# Fitting a nanobody to the helical face of a DUF7344 protein

The surface this nanobody covers is mostly helical, with a small nonpolar patch among acidic and basic side chains. It belongs to a DUF7344 domain-containing protein from Natronolimnobius baerhuensis.

Target sequence: MTEVDTVDMVFEALADHRRRELCAYLASKSDTVEITAILSHFEQRQSTTPDGGHPRARFKIELHHVHLPLLDDADIVEYTPQSKQISPDRHFDVAEALLETTTEQELIAR

Starting nanobody: QVQLVESGGGLVQVGGSLRLSCVVSGSISRIYLLGWYRQAPGKRREMVADIFIDGVTNYAGSVKGRFTISRDNAKKTSYLQMNNVKPEDTGVYYCRLLGYREYWGQGTQVTVSS

Backbone model:
């Protein structure tokens, strides 16, 4: 895979605010995290919608079956479903660089 | 341009069956989730069923045991088999795709009549 293909793949993987927040959280820990820590992080930053289903349960399912596998497929994280552990993988530093740029633009836009 | 095209909607008698299809067209990477939502007039859109790329399925309690979701990854298609339909199953059924981005279909009407 070429360097250009890697950047494109990481851009695409970060095209969702939940995946961006997940990667930012992982960057702040500098270590392996458990899926439950990620769930607690998102719960603290979001309110439960009273007219939705079960937002925590729904997000947990999508995190486990969509978001983490997608980030793992892009080599941004290593996700071990059996141990429910997540750690940075070989493209995580590309993701971090893009996150720093995105965060700066969000602050400027405010 | 990614498009989700639903088909198979229509009139069905209470206790009858209907099969909905959702075909994904366009250039898209992996499809991690294909799902079906529905919306009755004056109500919020609610999840009915979804199926993940690994074959795991989820169902709303109101349809469990009556509806079956499946997917054909080669055809980029999801199917919703609706059996023993009830009046509360009436509504517009929307296909949902979740991957790198989220996509919705235009909807297909299902009307359950006595």
């Amino acid at each position: 895979m070429t360097e250009v293909d890697t950047v494109d793949m990481v851009f695409e993987a970060l095209a969702d605010h939940r995946r961006r927040e997940l990667c930012a959280y992982l960057a702040s820990k500098s270590d392996t995290v458990e899926i439950t820590a990620i769930l607690s992080h998102f719960e603290q930053r979001q309110s439960t919608t009273p007219d939705g289903g079960h937002p925590r349960a729904r997000f947990k399912i999508e995190l486990h079956h969509v978001h983490l596998p997608l980030l793992d497929d892009a080599d941004i994280v290593e996700y071990t479903p059996q141990s429910k552990q997540i750690s940075p993988d070989r493209h995580f530093d590309v993701a971090e660089a893009l996150l720093e740029t995105t965060t700066e633009q969000e602050l400027i836009a405010r | 341009q990614v498009q989700l095209v639903e088909s198979g909607g229509g009139l069905v008698q209470v206790g009858g069956s209907l099969r909905l299809s959702c075909v994904v067209s366009g250039s898209i990477s992996r499809i991690y989730l294909l799902g079906w939502y529905r919306q009755a007039p004056g109500k919020r859109r609610e999840m009915v069923a979804d199926i993940f790329i690994d074959g795991v399925t989820n169902y709303a309690g109101s349809v469990k045991g009556r509806f079956t979701i499946s997917r054909d990854n080669a055809k980029k298609t999801s199917y919703l088999q609706m059996n023993n339909v009830k009046p509360e199953d009436t509504g517009v059924y929307y296909c949902r795709l979740l991957g790198y981005r989220e996509y919705w279909g235009q909807g297909t009407q299902v009307t359950v009549s006595s």

Residues are numbered sequentially along each chain, not by an antibody scheme. All structures and outcomes here are computed predictions, with no laboratory measurement behind them.

At the start, the binder's CDR1 loop lies over target Val66, Pro69, Leu70 and Asp73, while CDR2 covers target Ile61 and His65. CDR3 stretches from target Glu62 to Glu12, Ala13 and Arg19. Each trial mutates the running best, initially this nanobody, and is judged against it.

## Trial 1: R96K

Can lysine stand in for Arg96 in the binder's CDR3?

Result: A predicted loss. Lys96 keeps the salt bridge to target Glu62 and, like arginine, sits near the positive target Arg58. However, binder Gly99 loses its backbone hydrogen bond to target Arg19, suggesting that arginine's shape helps position the loop.

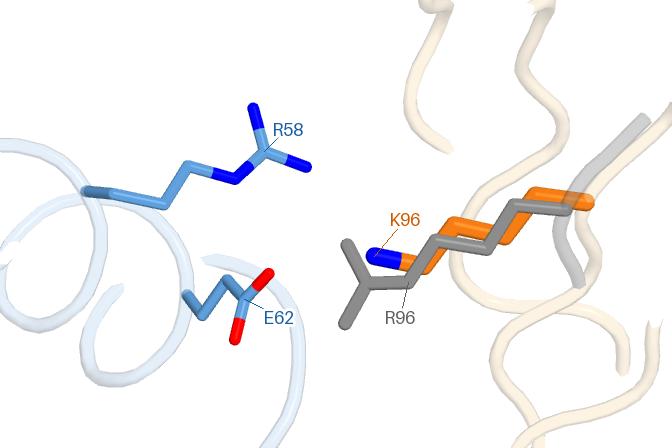
R96K beside target Arg58 and Glu62, with the old side chain gray, the new one orange and target residues blue. Each close-up shows one of several predicted models, with close polar atoms joined by dashes; the discussion ignores those that don't recur across predictions.

## Trial 2: Y100W

What does a larger ring do at the binder's Tyr100, in CDR3?

Result: It brings a predicted loss. Tryptophan retains tyrosine's contacts with target Glu12, Ala13, Arg19 and Leu70, and adds Met9 and Ala74. Yet the bond from binder Gly99 to target Arg19 disappears again, so the extra bulk may shift the neighboring backbone.

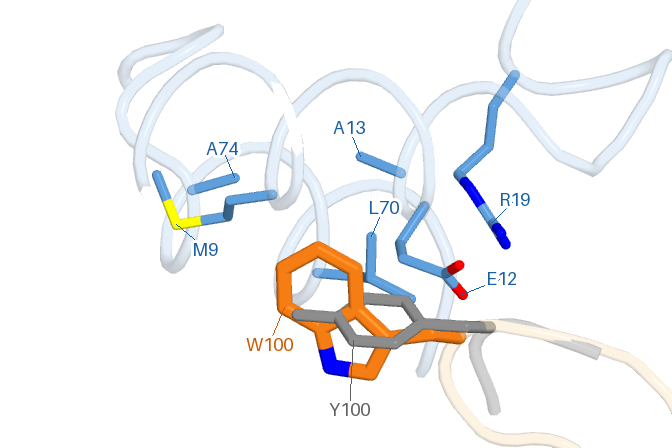
Y100W among target Met9, Glu12, Ala13, Arg19, Leu70 and Ala74.

## Trial 3: F52V

How does a smaller nonpolar residue fare in place of the binder's CDR2 Phe52?

Result: The prediction is a loss. Phenylalanine spans target Ile61, His65 and Val66, whereas valine reaches only His65. It is probably too short to cover this stretch of helix.

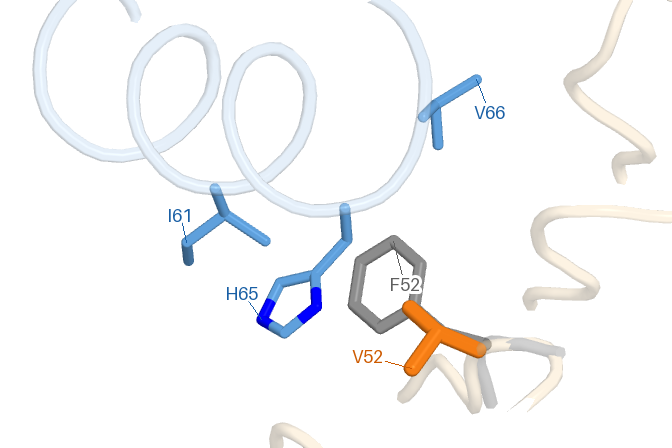
F52V with target Ile61, His65 and Val66.

## Trial 4: F52L/V56L/R96Y

What happens when two CDR2 positions become leucine and CDR3's Arg96 becomes tyrosine?

Result: A large predicted loss. Beforehand, binder Phe52 and Val56 meet target His65, and Arg96 pairs with target Glu62. The mutant cannot be placed reliably, so its contacts are unknown. Tyrosine cannot form that salt bridge, but no single mutation can be blamed.

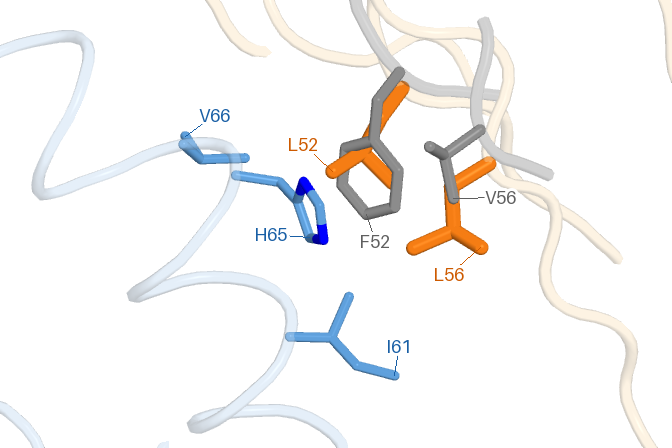
F52L/V56L with target Ile61, His65 and Val66.

## Trial 5: N58I

How does isoleucine fare in place of the binder's polar Asn58, in CDR2?

Result: A predicted gain, and N58I enters the running best. Asparagine only grazes target Ile61, while isoleucine rests against it. Burying two nonpolar side chains together, away from water, is the likely benefit.

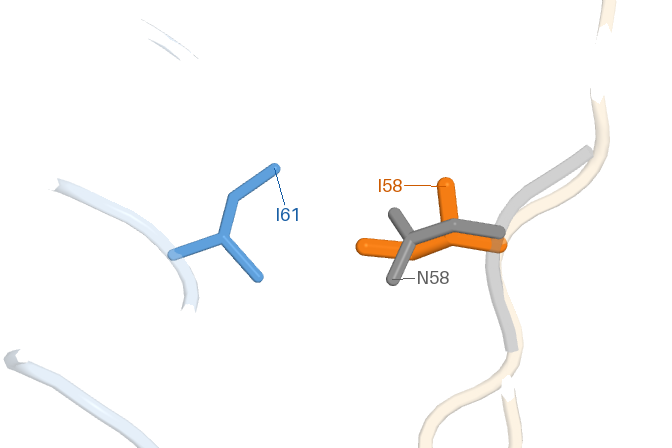
N58I next to target Ile61.

## Trial 6: V56S

What if the binder's nearby Val56 becomes a small, polar serine?

Result: This is a predicted gain, carried forward with N58I. Valine lies against target His65, which serine hardly reaches. Binder Phe52 also loses contact with target Val66, and binder Asp54 loses a hydrogen bond to target His65. These contacts do not explain the improvement.

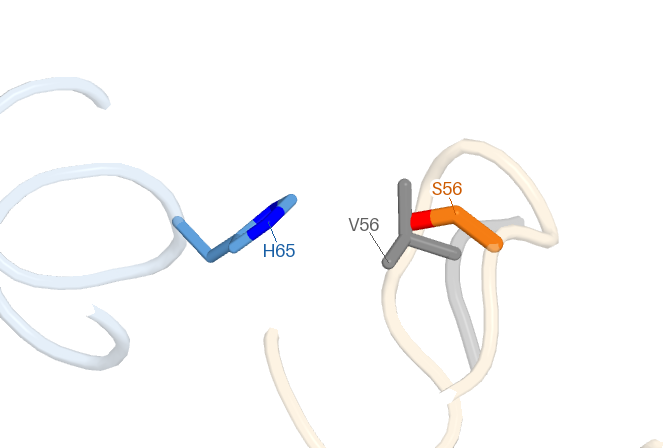
V56S next to target His65.

## Trial 7: L33V/I53L/Y100F

What comes of one conservative mutation in each CDR?

Result: Together they give a large predicted loss. Binder residue 33 largely withdraws from target Val66, and residue 53 has no stable partner either way. Phe100 keeps tyrosine's nonpolar contacts and adds target Ala74, but both it and binder Gly99 lose their backbone bonds to target Arg19. Binder Leu98 also leaves target Glu62. A displaced CDR3 is plausible, though the responsible mutation is unclear.

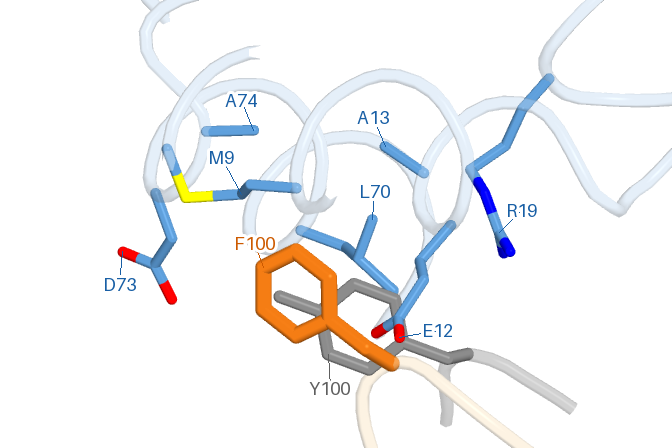
Y100F with target residues including Glu12, Ala13, Arg19, Leu70 and Ala74.

## Trial 8: D54S

Does removing the charge of the binder's CDR2 Asp54 matter?

Result: The prediction is essentially unchanged, and the running best stays. Aspartate and serine both merely brush target His65, so there seems to be little interaction at stake.

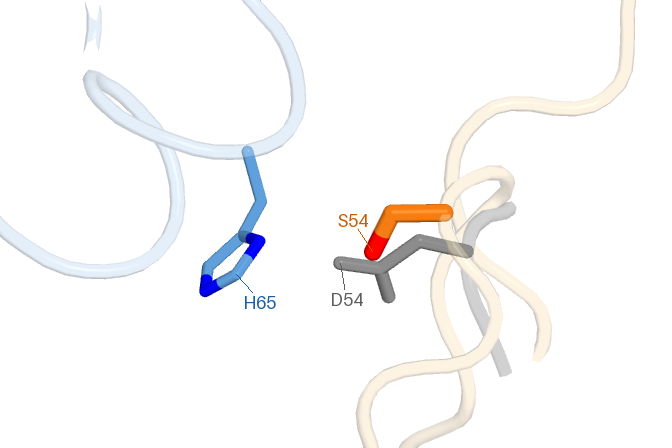
D54S near target His65.

## Trial 9: I58Y/L98K/G99S

How does a tyrosine in CDR2 combine with a lysine and a serine in CDR3?

Result: The predicted loss is large. Binder Tyr58 keeps isoleucine's contact with target Ile61. Leu98 lies against target Glu62 and Val66; lysine keeps Val66 and forms a salt bridge with Glu62, but approaches the positive target Arg18. Binder Ser99 loses glycine's bond to target Arg19 and skims Leu70. Repulsion or the missing bond could outweigh the new charge pair.

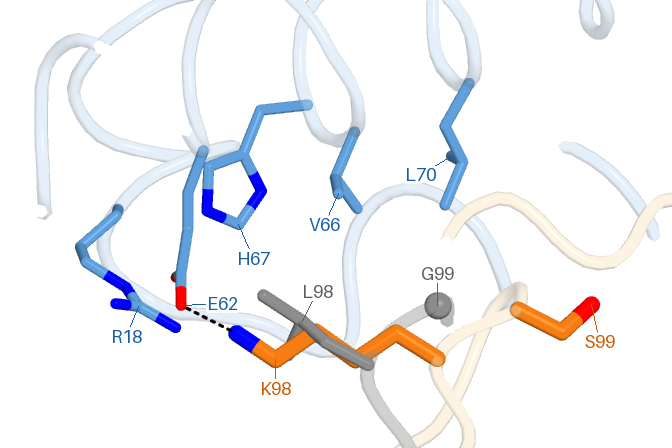
L98K/G99S with target Arg18, Glu62, Val66, His67 and Leu70.

## Trial 10: R30K/L98K/G99S

What if the same CDR3 pair comes with a lysine in CDR1 instead?

Result: Again, a large predicted loss. Binder Lys30 preserves arginine's salt bridge to target Asp73. Lys98 once more pairs with target Glu62 close to Arg18, and Ser99 lacks the bond to target Arg19. Suspicion falls on the shared pair, without separating its members.

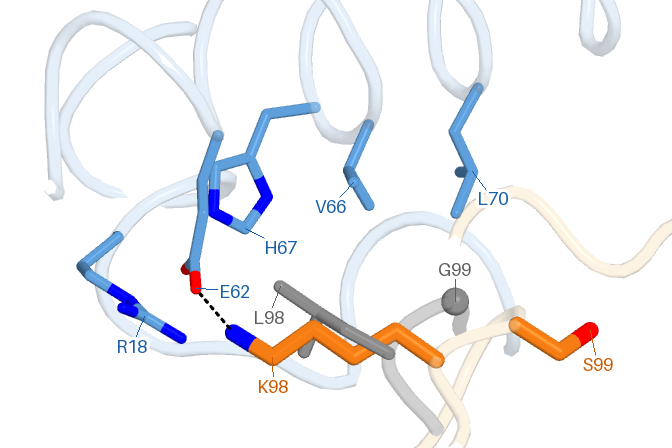
L98K/G99S amid target Arg18, Glu62, Val66, His67 and Leu70.

## Trial 11: F52Y

What does adding a hydroxyl to the binder's Phe52 do?

Result: It causes a large predicted loss. Tyrosine keeps target Ile61 and His65 and adds Val66, but changes appear elsewhere. Binder Asp50 nears target Glu62 and binder Arg96 nears target Arg18, both like-charge pairs. CDR3 also loses Leu98's contact with target Glu62 and Gly99's bond to target Arg19. Accommodating the hydroxyl may shift the whole interface.

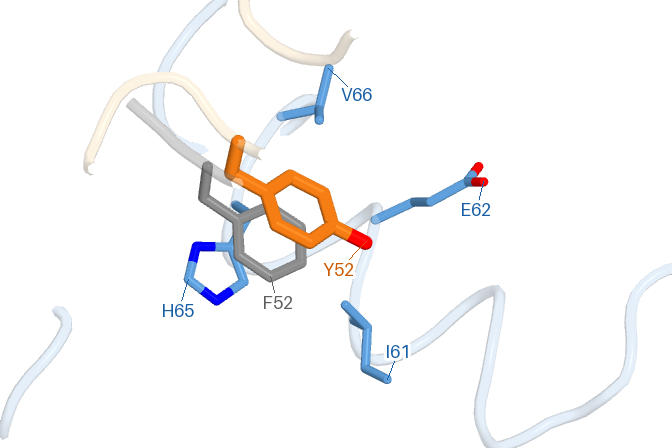
F52Y with target Ile61, Glu62, His65 and Val66.

## Trial 12: R30K

How does lysine at the binder's CDR1 position 30 behave alone?

Result: No appreciable predicted change, so Arg30 stays. Either side chain forms the salt bridge to target Asp73. This strengthens the inference that L98K/G99S drives the loss in trial 10.

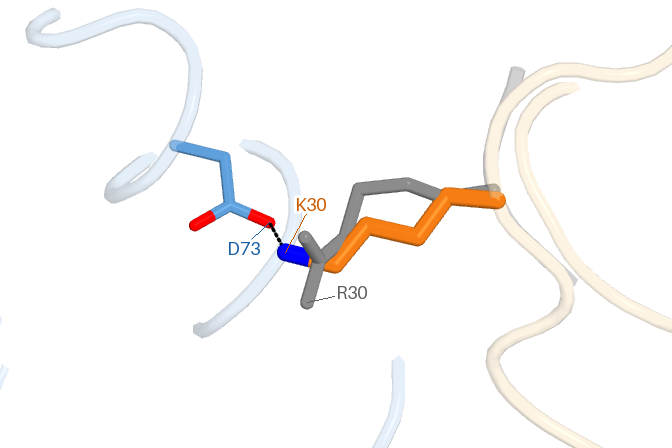
R30K beside target Asp73.

## Trial 13: G99E

What happens when the binder's CDR3 Gly99 acquires an acidic side chain?

Result: A large predicted loss follows. Glutamate forms no salt bridge with target Arg19 and only grazes Leu70, while glycine's backbone bond to Arg19 is gone. Glycine allows close approaches and unusual backbone angles, which this loop may need.

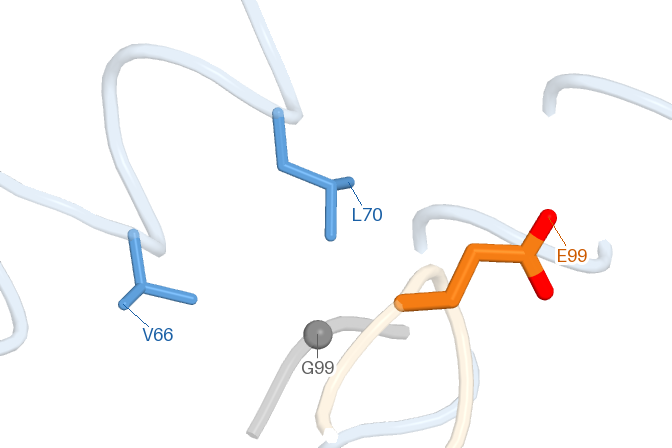
G99E with target Val66 and Leu70.

## Trial 14: I53L

Does it matter whether the binder's CDR2 residue 53 is isoleucine or leucine?

Result: The two come out about level in prediction, and Ile53 stays. Neither holds a lasting contact with the target. The loss in trial 7 therefore more likely involves L33V, Y100F or both.

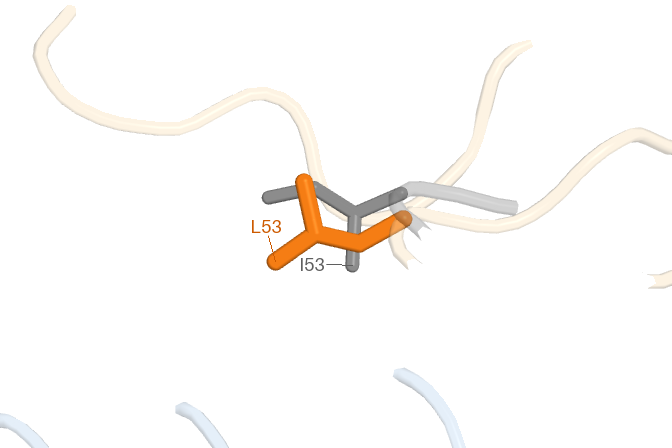
I53L, with no target residue close enough to draw.

## Trial 15: F52I/R96E/L98V

What about two beta-branched residues, in CDR2 and CDR3, plus a charge reversal at binder position 96?

Result: The combination is a large predicted loss. No dependable arrangement of the complex emerges. The original residues cover target Ile61, Glu62, His65 and Val66, and binder Glu96 might repel arginine's former partner, target Glu62. The three effects cannot be separated.

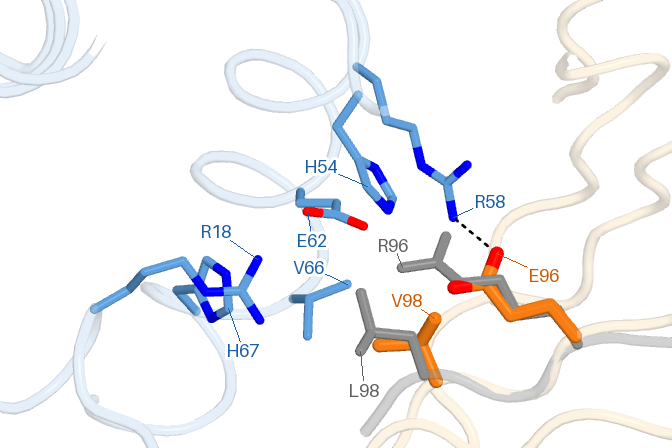
R96E/L98V with target Arg18, His54, Arg58, Glu62, Val66 and His67.

## Trial 16: Y32S

What if the binder's CDR1 Tyr32 shrinks to serine?

Result: A loss is predicted. Tyrosine covers target Val66, Pro69 and Leu70 and hydrogen-bonds to Asp73, while serine keeps only Val66. New contacts, including a hydrogen bond from binder Ser29 to target Glu12, apparently do not make up for the ring.

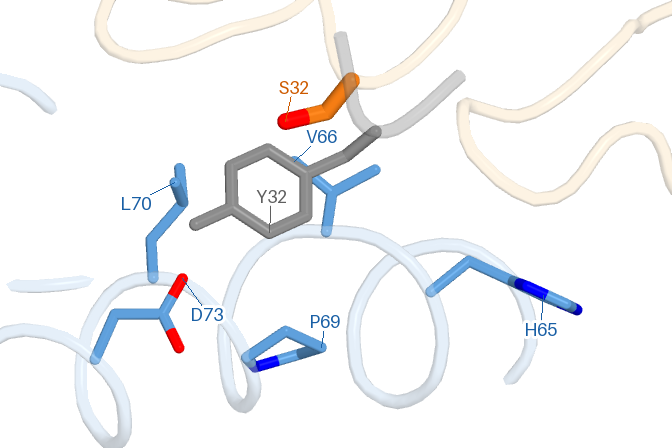
Y32S with target His65, Val66, Pro69, Leu70 and Asp73.

## Trial 17: G99Q

How does uncharged glutamine fare in place of the binder's Gly99?

Result: It produces a large predicted loss. Glutamine makes only glancing contact with target Arg19, Val66 and Leu70, and the backbone bond is lost. Since serine and glutamate also lose it, having a side chain at all seems a likelier problem than charge.

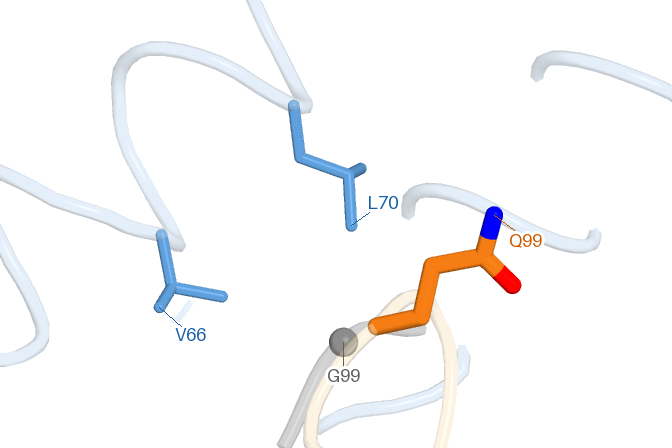
G99Q with target Val66 and Leu70.

## Trial 18: I31F/I53A/D54S

What comes of an aromatic ring in CDR1 together with two smaller residues in CDR2?

Result: A predicted gain, and all three join the running best. Binder Ile31 has no stable target contact, but Phe31 settles against target Pro69, Leu70 and Asp73, while binder Tyr32 gives up target Val66, Pro69 and Leu70. Binder Ala53 and Ser54 have no steady partners. In CDR3, Leu98 gains target His67 and Arg101 gains target Ala15, although Arg96 nears the positive target Arg18. The new ring is a plausible cause, but neither I31F nor I53A is tested alone.

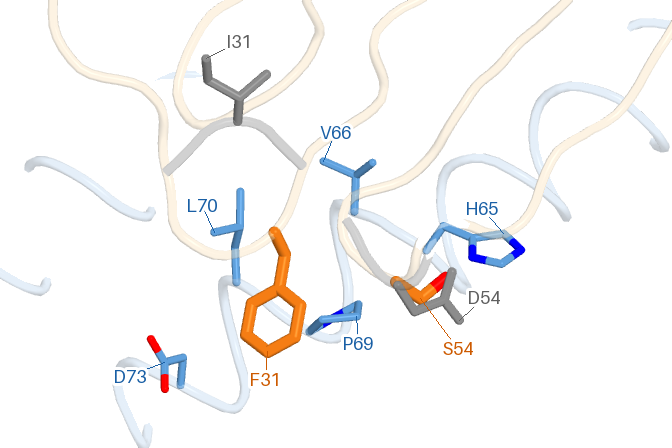
I31F/D54S with target His65, Val66, Pro69, Leu70 and Asp73, the old binder laid onto the new pose.

## The overall best design

The best design carries I31F/I53A/D54S/V56S/N58I. It shows a large predicted gain over the start, with a confidently modelled interface.

Final sequence: QVQLVESGGGLVQVGGSLRLSCVVSGSISRFYLLGWYRQAPGKRREMVADIFASGSTIYAGSVKGRFTISRDNAKKTSYLQMNNVKPEDTGVYYCRLLGYREYWGQGTQVTVSS

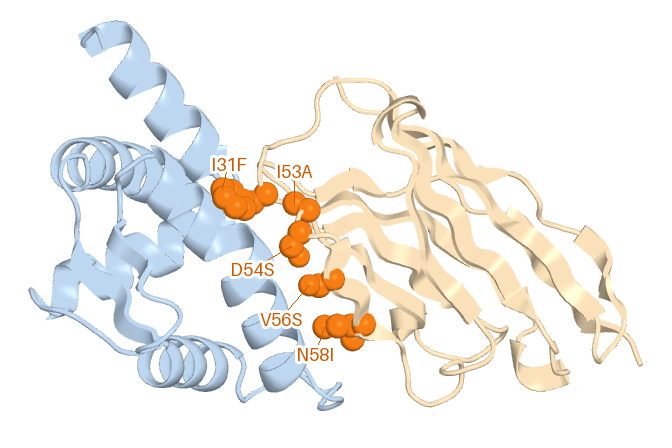
The final complex, with the target pale blue, the binder pale orange and side chains that differ from the start as orange spheres.

## What this target wants from a binder

The predictions favor nonpolar cover along the target's helical face: binder Phe52 over target Ile61 and His65, binder Ile58 against target Ile61, and a CDR1 aromatic ring over target Pro69 and Leu70. Phe31 supplies that ring in the best design. Serine is favored over valine at binder position 56, while positions 53 and 54 tolerate the changes tried singly.

In CDR3, they favor Gly99 and Tyr100, whose backbones hydrogen-bond to target Arg19, and retaining Leu98 against target Glu62 and Val66. Complementary charges complete the modelled site: binder Arg96 with target Glu62, binder Asp50 (never varied) with target Arg58, and arginine or lysine at binder position 30 with target Asp73.

On the binder, the predictions disfavor a side chain at 99, valine or tyrosine at 52, lysine at 96, tryptophan at 100, and shrinking Tyr32 while it provides the CDR1 cover. Added contacts alone are a poor guide, since every variant modelled without a backbone bond from binder position 99 to target Arg19 is a predicted loss.